# Tuning a nanobody against a bacterial vinyl reductase

The target was divinyl protochlorophyllide a 8-vinyl-reductase from Pseudomonadota.

Target sequence: MSITSTDAGAVIGPNAITRMAEALGTLTGDARRRDIFASADLASYLASPPTRMIPETDVARLHRAVIEAMGETEAAIVSREAGRLTGDYLLANRIPAMAQRVLKLLPRALAARILVAAIARHAWTFAGAGDFTYDFSPRLSLRLKGSPICRELRTQEPACAYFAATFERVFGAILGPTLRVTETECEAAGASACVFDVRW

Starting nanobody (both chains numbered sequentially): QVQLVESGGGLVQPGGSLRLSCAASGSISSFNVMGWYRQAPGEQRESVASMFRNGVTFYADSVKGRFTISRDNAKNTVALQMNSLKPEDTAVYYCHALRKSRGGFEDYWGQGTQVTVSS

The predicted pose of the binder on its target:
């Protein structure tokens, strides 16, 4: 029996909290990070960093608190760094080193298809109750509907820099350093989904 | 098209001071963040100090109280005043600038300037 995406129990991986905490500390300092986490009622995560899946609503609250504290532009800068750190973690700890070596030997177009298919198979770890899809025509785009970060935000600019930077770090490590990911549409800014354009 | 050029590095004794400067070819007011990173041999590059456009600054704990970041919009430079230098501050120091675009980011890096603290 499937439980719908509106269930209060939807969870995602702990990097969404722990890498945001790390990025805030690096970019804004310990005091500012502490105040932001407290304002989101998430201070316990600083005292005891999560090692297991966490409620996606905690992630949404954290991103809202960062935007409220520093504005959309600076929040995006923090979220980008958190995404980069998340990508580092995934490359070191979740994607087998042999798989990475094999993918780097393949033509980039084939490696991209294999990598994105693997990411989609594990989408529940970062999409929570949302849906992740992709399309290669005319070039690779990634689509996240019901984003744990953006679903209840209202912003002027795309707000999912965390995901864009995570994809950029992981795809870039395997497909080459010129790879870039841009969020071209975002639910927080009024689109029907968050869309990420991938270029290499 | 933005170029960042560092200057002011060199050899200094422990307890001494250096002032690094970063000149930008474009207007520094267009960047959302400017700052300094450093990398010692065999280590990862780390953030030392940064300044957001609104003037908010950050310093790594290891340099807090000893280093001061500043900018001069008229001269189009950002500077790092480094006082009470220690051997562990020895590294290549890089100027960094970040511009946010819609849905993306542009990073700019200088080529680096060596700072060596040794007796």
């Amino acid at each position: 029996m499937s439980i719908t995406s509106t269930d209060a129990g939807a969870v995602i991986g702990p990097n969404a909290i722990t890498r945001m905490a790390e990025a805030l500390g690096t970019l804004t300092g310990d005091a500012r990070r502490r105040d932001i986490f407290a304002s989101a009622d998430l201070a316990s995560y600083l005292a005891s960093p999560p090692t297991r899946m966490i409620p996606e609503t905690d992630v949404a609250r954290l991103h809202r608190a960062v935007i409220e504290a520093m504005g959309e532009t600076e929040a995006a800068i923090v979220s980008r760094e958190a995404g980069r750190l998340t990508g580092d973690y995934l490359l070191a700890n979740r994607i087998p080193a042999m798989a990475q070596r094999v993918l780097k030997l393949l033509p980039r177009a084939l490696a991209a298809r294999i990598l994105v298919a693997a990411i989609a198979r594990h989408a529940w770890t970062f999409a929570g109750a949302g849906d992740f899809t992709y399309d290669f025509s005319p070039r690779l785009s990634l689509r996240l509907k019901g984003s744990p970060i953006c679903r209840e935000l209202r912003t002027q600019e795309p707000a999912c820099a965390y995901f864009a930077a995570t994809f950029e770090r992981v795809f870039g490590a395997i497909l080459g350093p010129t790879l870039r990911v841009t969020e071209t549409e975002c639910e927080a800014a009024g689109a029907s989904a968050c869309v990420f354009d991938v270029r290499w | 098209q933005v170029q960042l050029v560092e200057s002011g590095g060199g050899l200094v004794q422990p307890g001494g001071s250096l002032r690094l400067s970063c000149a930008a070819s474009g207007s520094i007011s267009s960047f959302n963040v400017m700052g300094w990173y450093r990398q010692a041999p065999g280590e990862q590059r780390e953030s030392v100090a940064s300044m957001f456009r609104n003037g908010v600054t950050f310093y790594a704990d290891s340099v807090k109280g000893r280093f001061t970041i500043s900018r001069d919009n008229a001269k189009n430079t950002v500077a790092l005043q480094m006082n009470s230098l220690k051997p562990e501050d020895t590294a290549v120091y890089y100027c960094h600038a970040l511009r946010k675009s819609r849905g993306g980011f542009e990073d700019y890096w200088g080529q680096g300037t060596q700072v060596t603290v040794s007796s």

All structures and effects described here were computed, and none was measured in the lab.

## 1. N32→D, V56→I

The binder's N32, in CDR1, rested against the target's T73, while V56 in CDR2 only grazed the target's R32. For this mutant, the model expected binding to rise, and it became the baseline.

D32 stayed against T73, and the longer I56 made fuller contact with R32. The binder's framework D61 also no longer sat near the like-charged target D30. Better filling and less repulsion could both have helped.

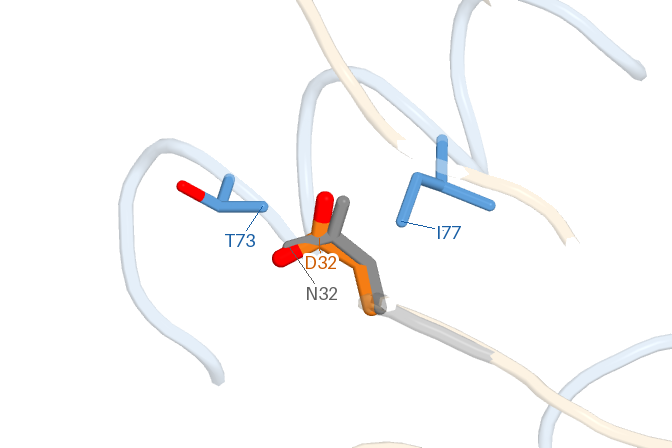
N32→D near target T73 and I77, with the old side chain in gray, the new one in orange and target residues in blue. Here and below, any dashes link polar atoms that lie close in one sampled model; only those that persist from model to model count as bonds in the text.

## 2. I56→F, F58→S, G104→S, F105→K

In CDR2, I56 touched target R32 and F58 covered target T26 through G29. In CDR3, G104 brushed target T182, and F105 lay against target A76, I77, R80 and A161. Predicted binding strength seemed far lower than for the baseline, so the swaps were dropped.

The model could not place this mutant reliably. Losing two well-seated aromatic rings was a plausible cause, especially with a positive lysine arriving near R80.

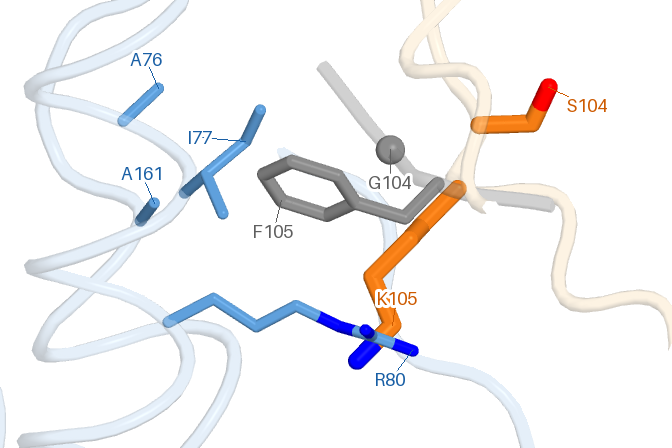
F105→K and G104→S laid onto the earlier design's pose, with target A76, I77, R80 and A161.

## 3. L98→F, G103→L

Both swaps enlarged CDR3 residues. L98 leaned on target I77, and G103 formed a backbone-to-backbone hydrogen bond with E183 in a target strand. In the prediction, this mutant engaged the target far less strongly than the baseline did, and it was discarded.

No dependable pose emerged. The ring may have crowded I77, or leucine may have disturbed a backbone shape that came easily to glycine.

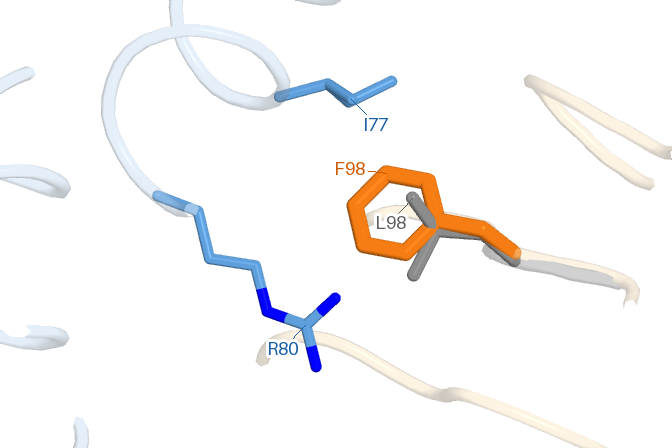
L98→F overlaid on the earlier design's pose, with target I77 and R80.

## 4. S50→E, I56→Q

In CDR2, S50 lightly touched target L27, and I56 sat against target R32. The model expected binding to fall sharply, and the baseline stood.

The docking was too uncertain to read contacts from. A charge beside a greasy leucine could have been costly, as could trading isoleucine's hydrocarbon surface for a polar amide.

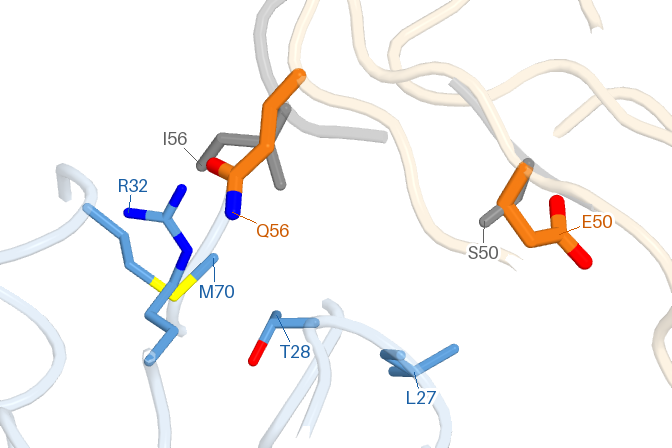
I56→Q and S50→E placed on the earlier design's pose, with target L27, T28, R32 and M70.

## 5. D107→E

D107 in CDR3 formed a salt bridge with R80 on a target helix. Computed binding strength seemed higher than for the baseline, and E107 was carried forward.

Glutamate kept the R80 bridge and also reached target R84, while the binder's L98 gained contact with R80. Since this was a lone swap, the gain belonged to it. The extra methylene probably let the same charge sit more comfortably among the arginines.

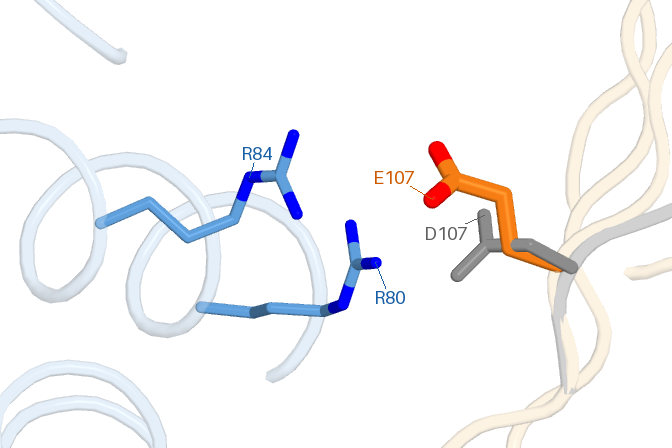
D107→E beside target R80 and R84.

## 6. F58→E, R102→D, G104→S, E107→D

F58 covered target T26 through G29. In CDR3, R102 lay against target P158, G104 skimmed target T182, and E107 paired with target R80 and R84. As modelled, this mutant engaged the target far less strongly than the baseline did, and none of it was kept.

It had no trustworthy pose. Several liabilities were possible: a lost ring, an undone gain at 107, and a new negative charge near the target's acidic E157.

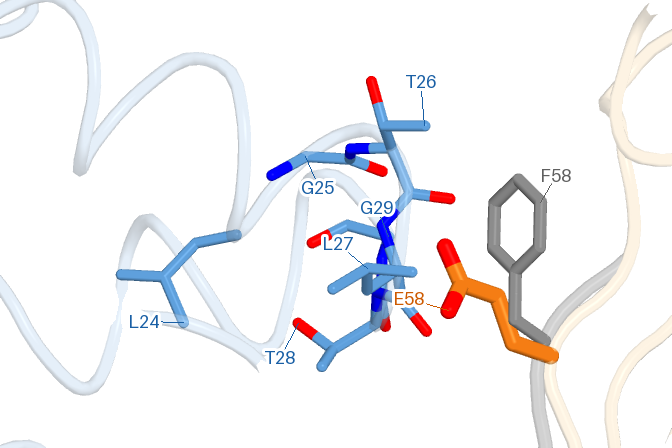
F58→E superimposed on the earlier design's pose, with target L24 through G29.

## 7. D32→N, I56→K

The binder's D32 touched target T73, and I56 now rested on both R32 and M70 of the target. For this pair, the model expected binding to fall, so the baseline held.

N32 kept the T73 contact, but K56 gave up isoleucine's packing and put a positive charge near target R32. The binder's N54 also stopped nestling against target E74. Repulsion looked the likelier culprit, though the pairing left that unproven.

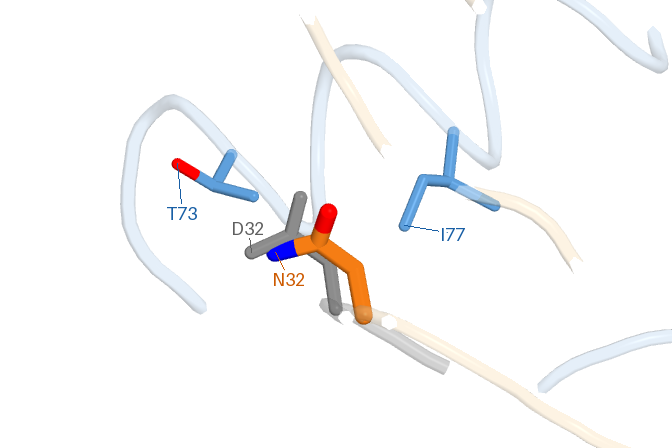
D32→N near target T73 and I77.

## 8. R53→S, N54→S

In CDR2, R53 had no lasting contact with the target. N54 hydrogen-bonded to the backbone of target M70 and to target E74, which it also lay against. Predicted binding strength seemed higher than for the baseline, and both serines stayed.

S53 just reached E74, and S54 kept a hydrogen bond to it while losing the one to M70. The binder's F52 gained contact with target L27 and M70, and its D32 with target I77. Smaller side chains may have let the loop settle closer.

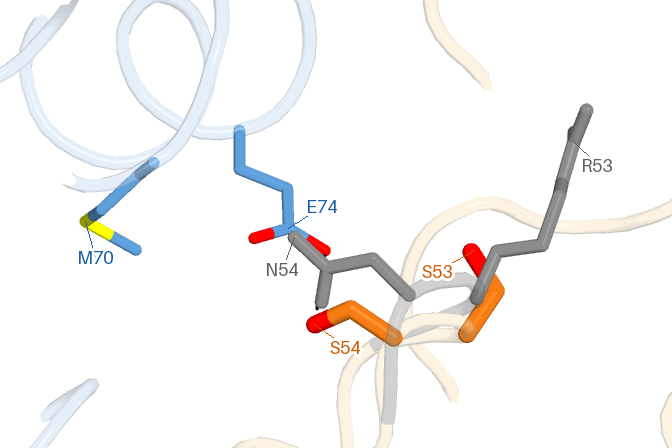
N54→S and R53→S with target M70 and E74.

## 9. D32→W, I56→Q, T57→Q, G103→T

The binder's D32 touched target T73 and I77, and I56 fitted against target T28, R32 and M70. T57 in CDR2 grazed target L27 and T28, while G103 held its backbone bond to target E183. The mutant was predicted to engage the target far less strongly than the baseline did, and was set aside.

The model found no convincing placement. With all three CDRs altered, no single cause could be identified, although glutamine at 56 had again appeared in a steep drop.

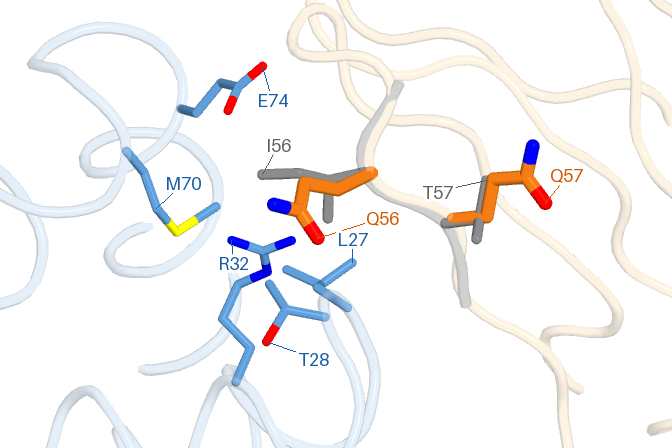
I56→Q and T57→Q laid onto the earlier design's pose, with target L27, T28, R32, M70 and E74.

## 10. V33→L, F58→Y, K100→R, S101→V

V33 in CDR1 touched target I77, and F58 now lay over target G25, T26 and L27. In CDR3, K100 rested on target T73 and A76 and formed a salt bridge with target E157, which S101 brushed. The model expected binding to rise, and all four swaps joined the baseline.

L33 and Y58 kept their predecessors' partners, and V101 made no steady contact. R100 stayed on T73 and A76 but traded the salt bridge for a hydrogen bond to the backbone of target P158. The binder's S54 added a backbone hydrogen bond with target E74, while D32 lost target I77. The new hydrogen bonds may have helped, but no swap could be credited alone.

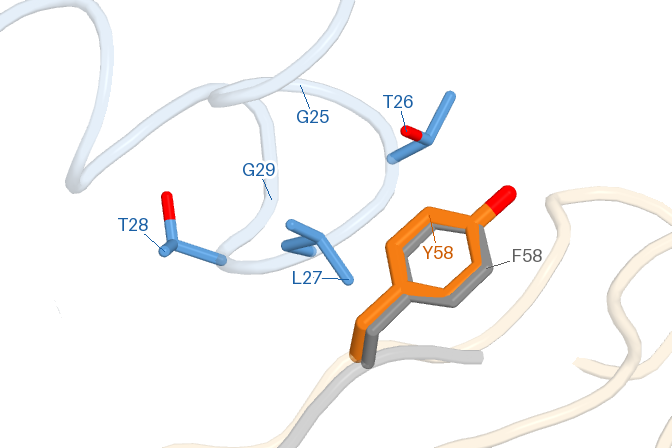
F58→Y beside target G25 through G29.

## 11. T57→N, F105→E

T57 made glancing contact with target L27 and T28, and F105 sat among target A76, I77, R80 and A161. Computed binding strength seemed far lower than for the baseline, and neither swap survived.

N57 behaved much like threonine. E105 stayed against R80 and formed a salt bridge with it, but lost A76, I77 and A161. The binder's D32 regained I77. The likeliest reading was that a new ion pair could not replace a ring filling a largely hydrophobic patch.

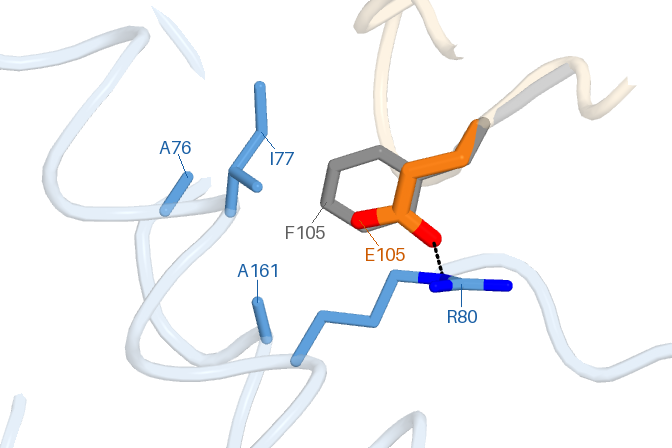
F105→E with target A76, I77, R80 and A161.

## 12. Y58→E, G103→A

Y58 covered target G25, T26 and L27, and G103 was bonded through its backbone to target E183. In the model, this mutant engaged the target far less strongly than the baseline did, so it was dropped.

Its position on the target was uncertain. Glutamate was probably a poor substitute for a flat ring, though the alanine may also have contributed.

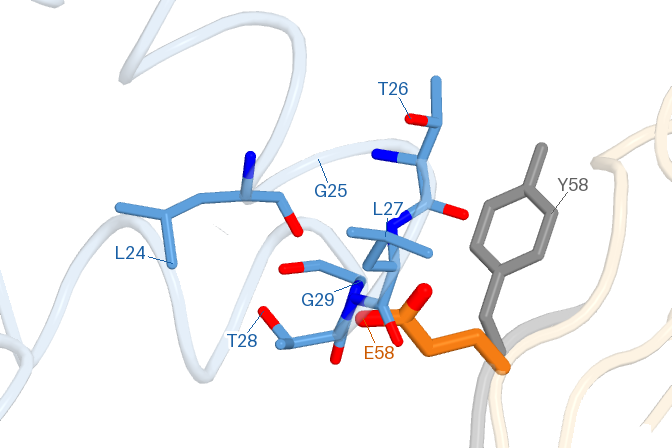
Y58→E overlaid on the earlier design's pose, with target L24 through G29.

## 13. Y58→R, G103→I

These swaps again replaced the ring over target G25 to L27 and the glycine paired with target E183. The model expected binding to fall, and the baseline was retained.

R58 lay along target T26 to T28 and hydrogen-bonded to the T26 backbone. I103 touched target T182 and T184, so a bulky residue could fit here, but the E183 bond was gone. The binder's L98 also lost target R80, and R102 lost target P158. The new contacts apparently did not make up for a loosened CDR3.

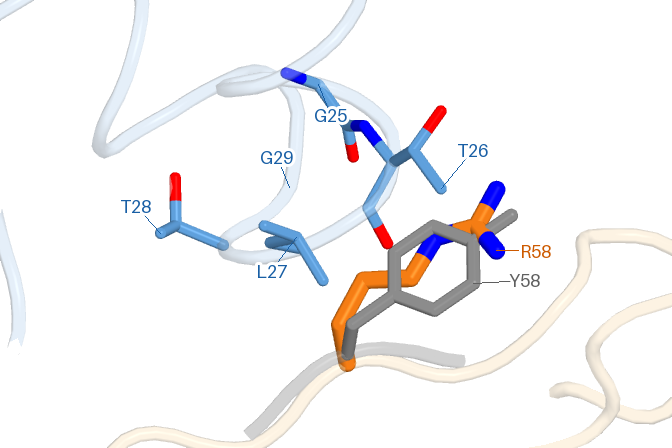
Y58→R beside target G25 through G29.

## 14. F52→A, E107→W

F52 in CDR2 spanned target L27, M70, E74 and I77, and E107 at this point formed a salt bridge with target R80. Predicted binding strength seemed far lower than for the baseline, and both swaps were discarded.

No reliable complex was predicted. Alanine would likely have left a gap in the interface, and tryptophan could not supply a negative partner for R80.

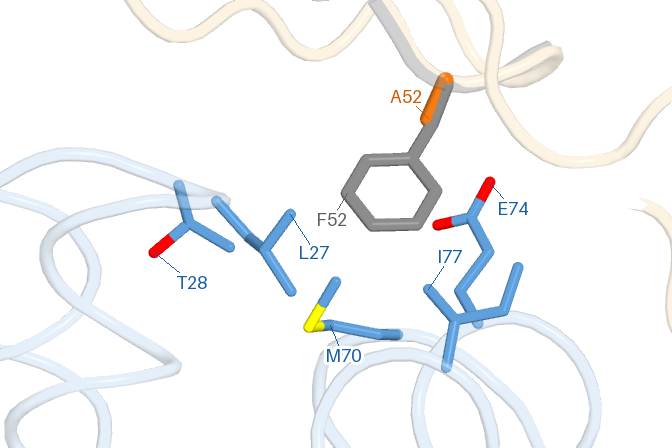
F52→A placed on the earlier design's pose, with target L27, T28, M70, E74 and I77.

## 15. D32→N, S53→R, I56→A, Y58→F

The binder's D32 touched target T73, and S53 skimmed target E74. I56 contacted target T28, R32 and M70, and Y58 covered target G25 to L27. As computed, the mutant engaged the target less strongly than the baseline did, and it was not kept.

N32 and R53 matched the old contacts, but A56 only grazed target R32, and F58 lost G25. The binder's S54 also lost its backbone bond with E74. Thinner CDR2 packing was a reasonable explanation.

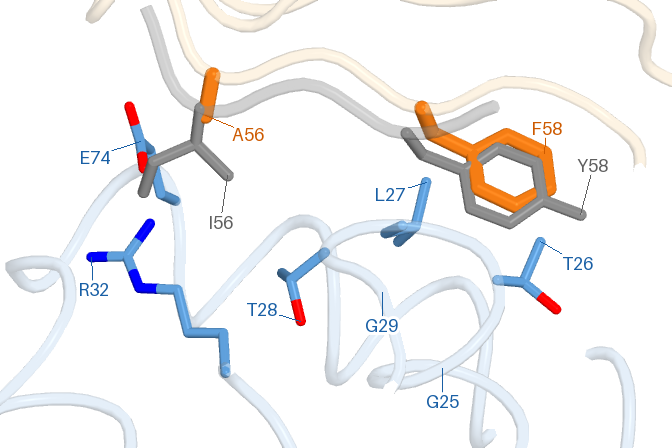
Y58→F and I56→A with target G25 through G29, R32 and E74.

## The final design

The best design overall was mutant 10, carrying N32→D, V33→L, R53→S, N54→S, V56→I, F58→Y, K100→R, S101→V and D107→E. It had a confidently modelled interface and was predicted to bind far better than the starting nanobody.

Final sequence: QVQLVESGGGLVQPGGSLRLSCAASGSISSFDLMGWYRQAPGEQRESVASMFSSGITYYADSVKGRFTISRDNAKNTVALQMNSLKPEDTAVYYCHALRRVRGGFEEYWGQGTQVTVSS

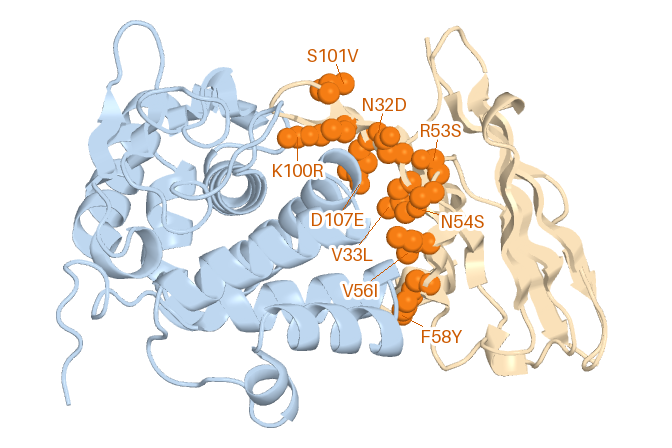
The whole final complex, with the target in pale blue, the binder in pale orange and side chains that differ from the start as orange spheres.

## What this target wants

The predictions favored aromatic rings at three binder positions: F52 against target L27, M70, E74 and I77, Y58 over target G25 to L27, and F105 among target A76, I77, R80 and A161. Aliphatic side chains filled in around them, with L33 and L98 on target I77 and I56 against target T28, R32 and M70.

The favored polar contacts were a small serine at binder position 54 bonding to target E74, arginines at 100 and 102 along the target's E157–P158 loop, and glycine at 103 pairing with the backbone of target E183. Glutamate at 107, facing target R80, was the only gain traced to a single swap.

The predictions argued against exchanging the rings for small or charged residues, placing a positive charge near target R32, and replacing the binder's G103. These warnings came from combined swaps, so they describe recurring or likely risks whose individual costs remain unknown.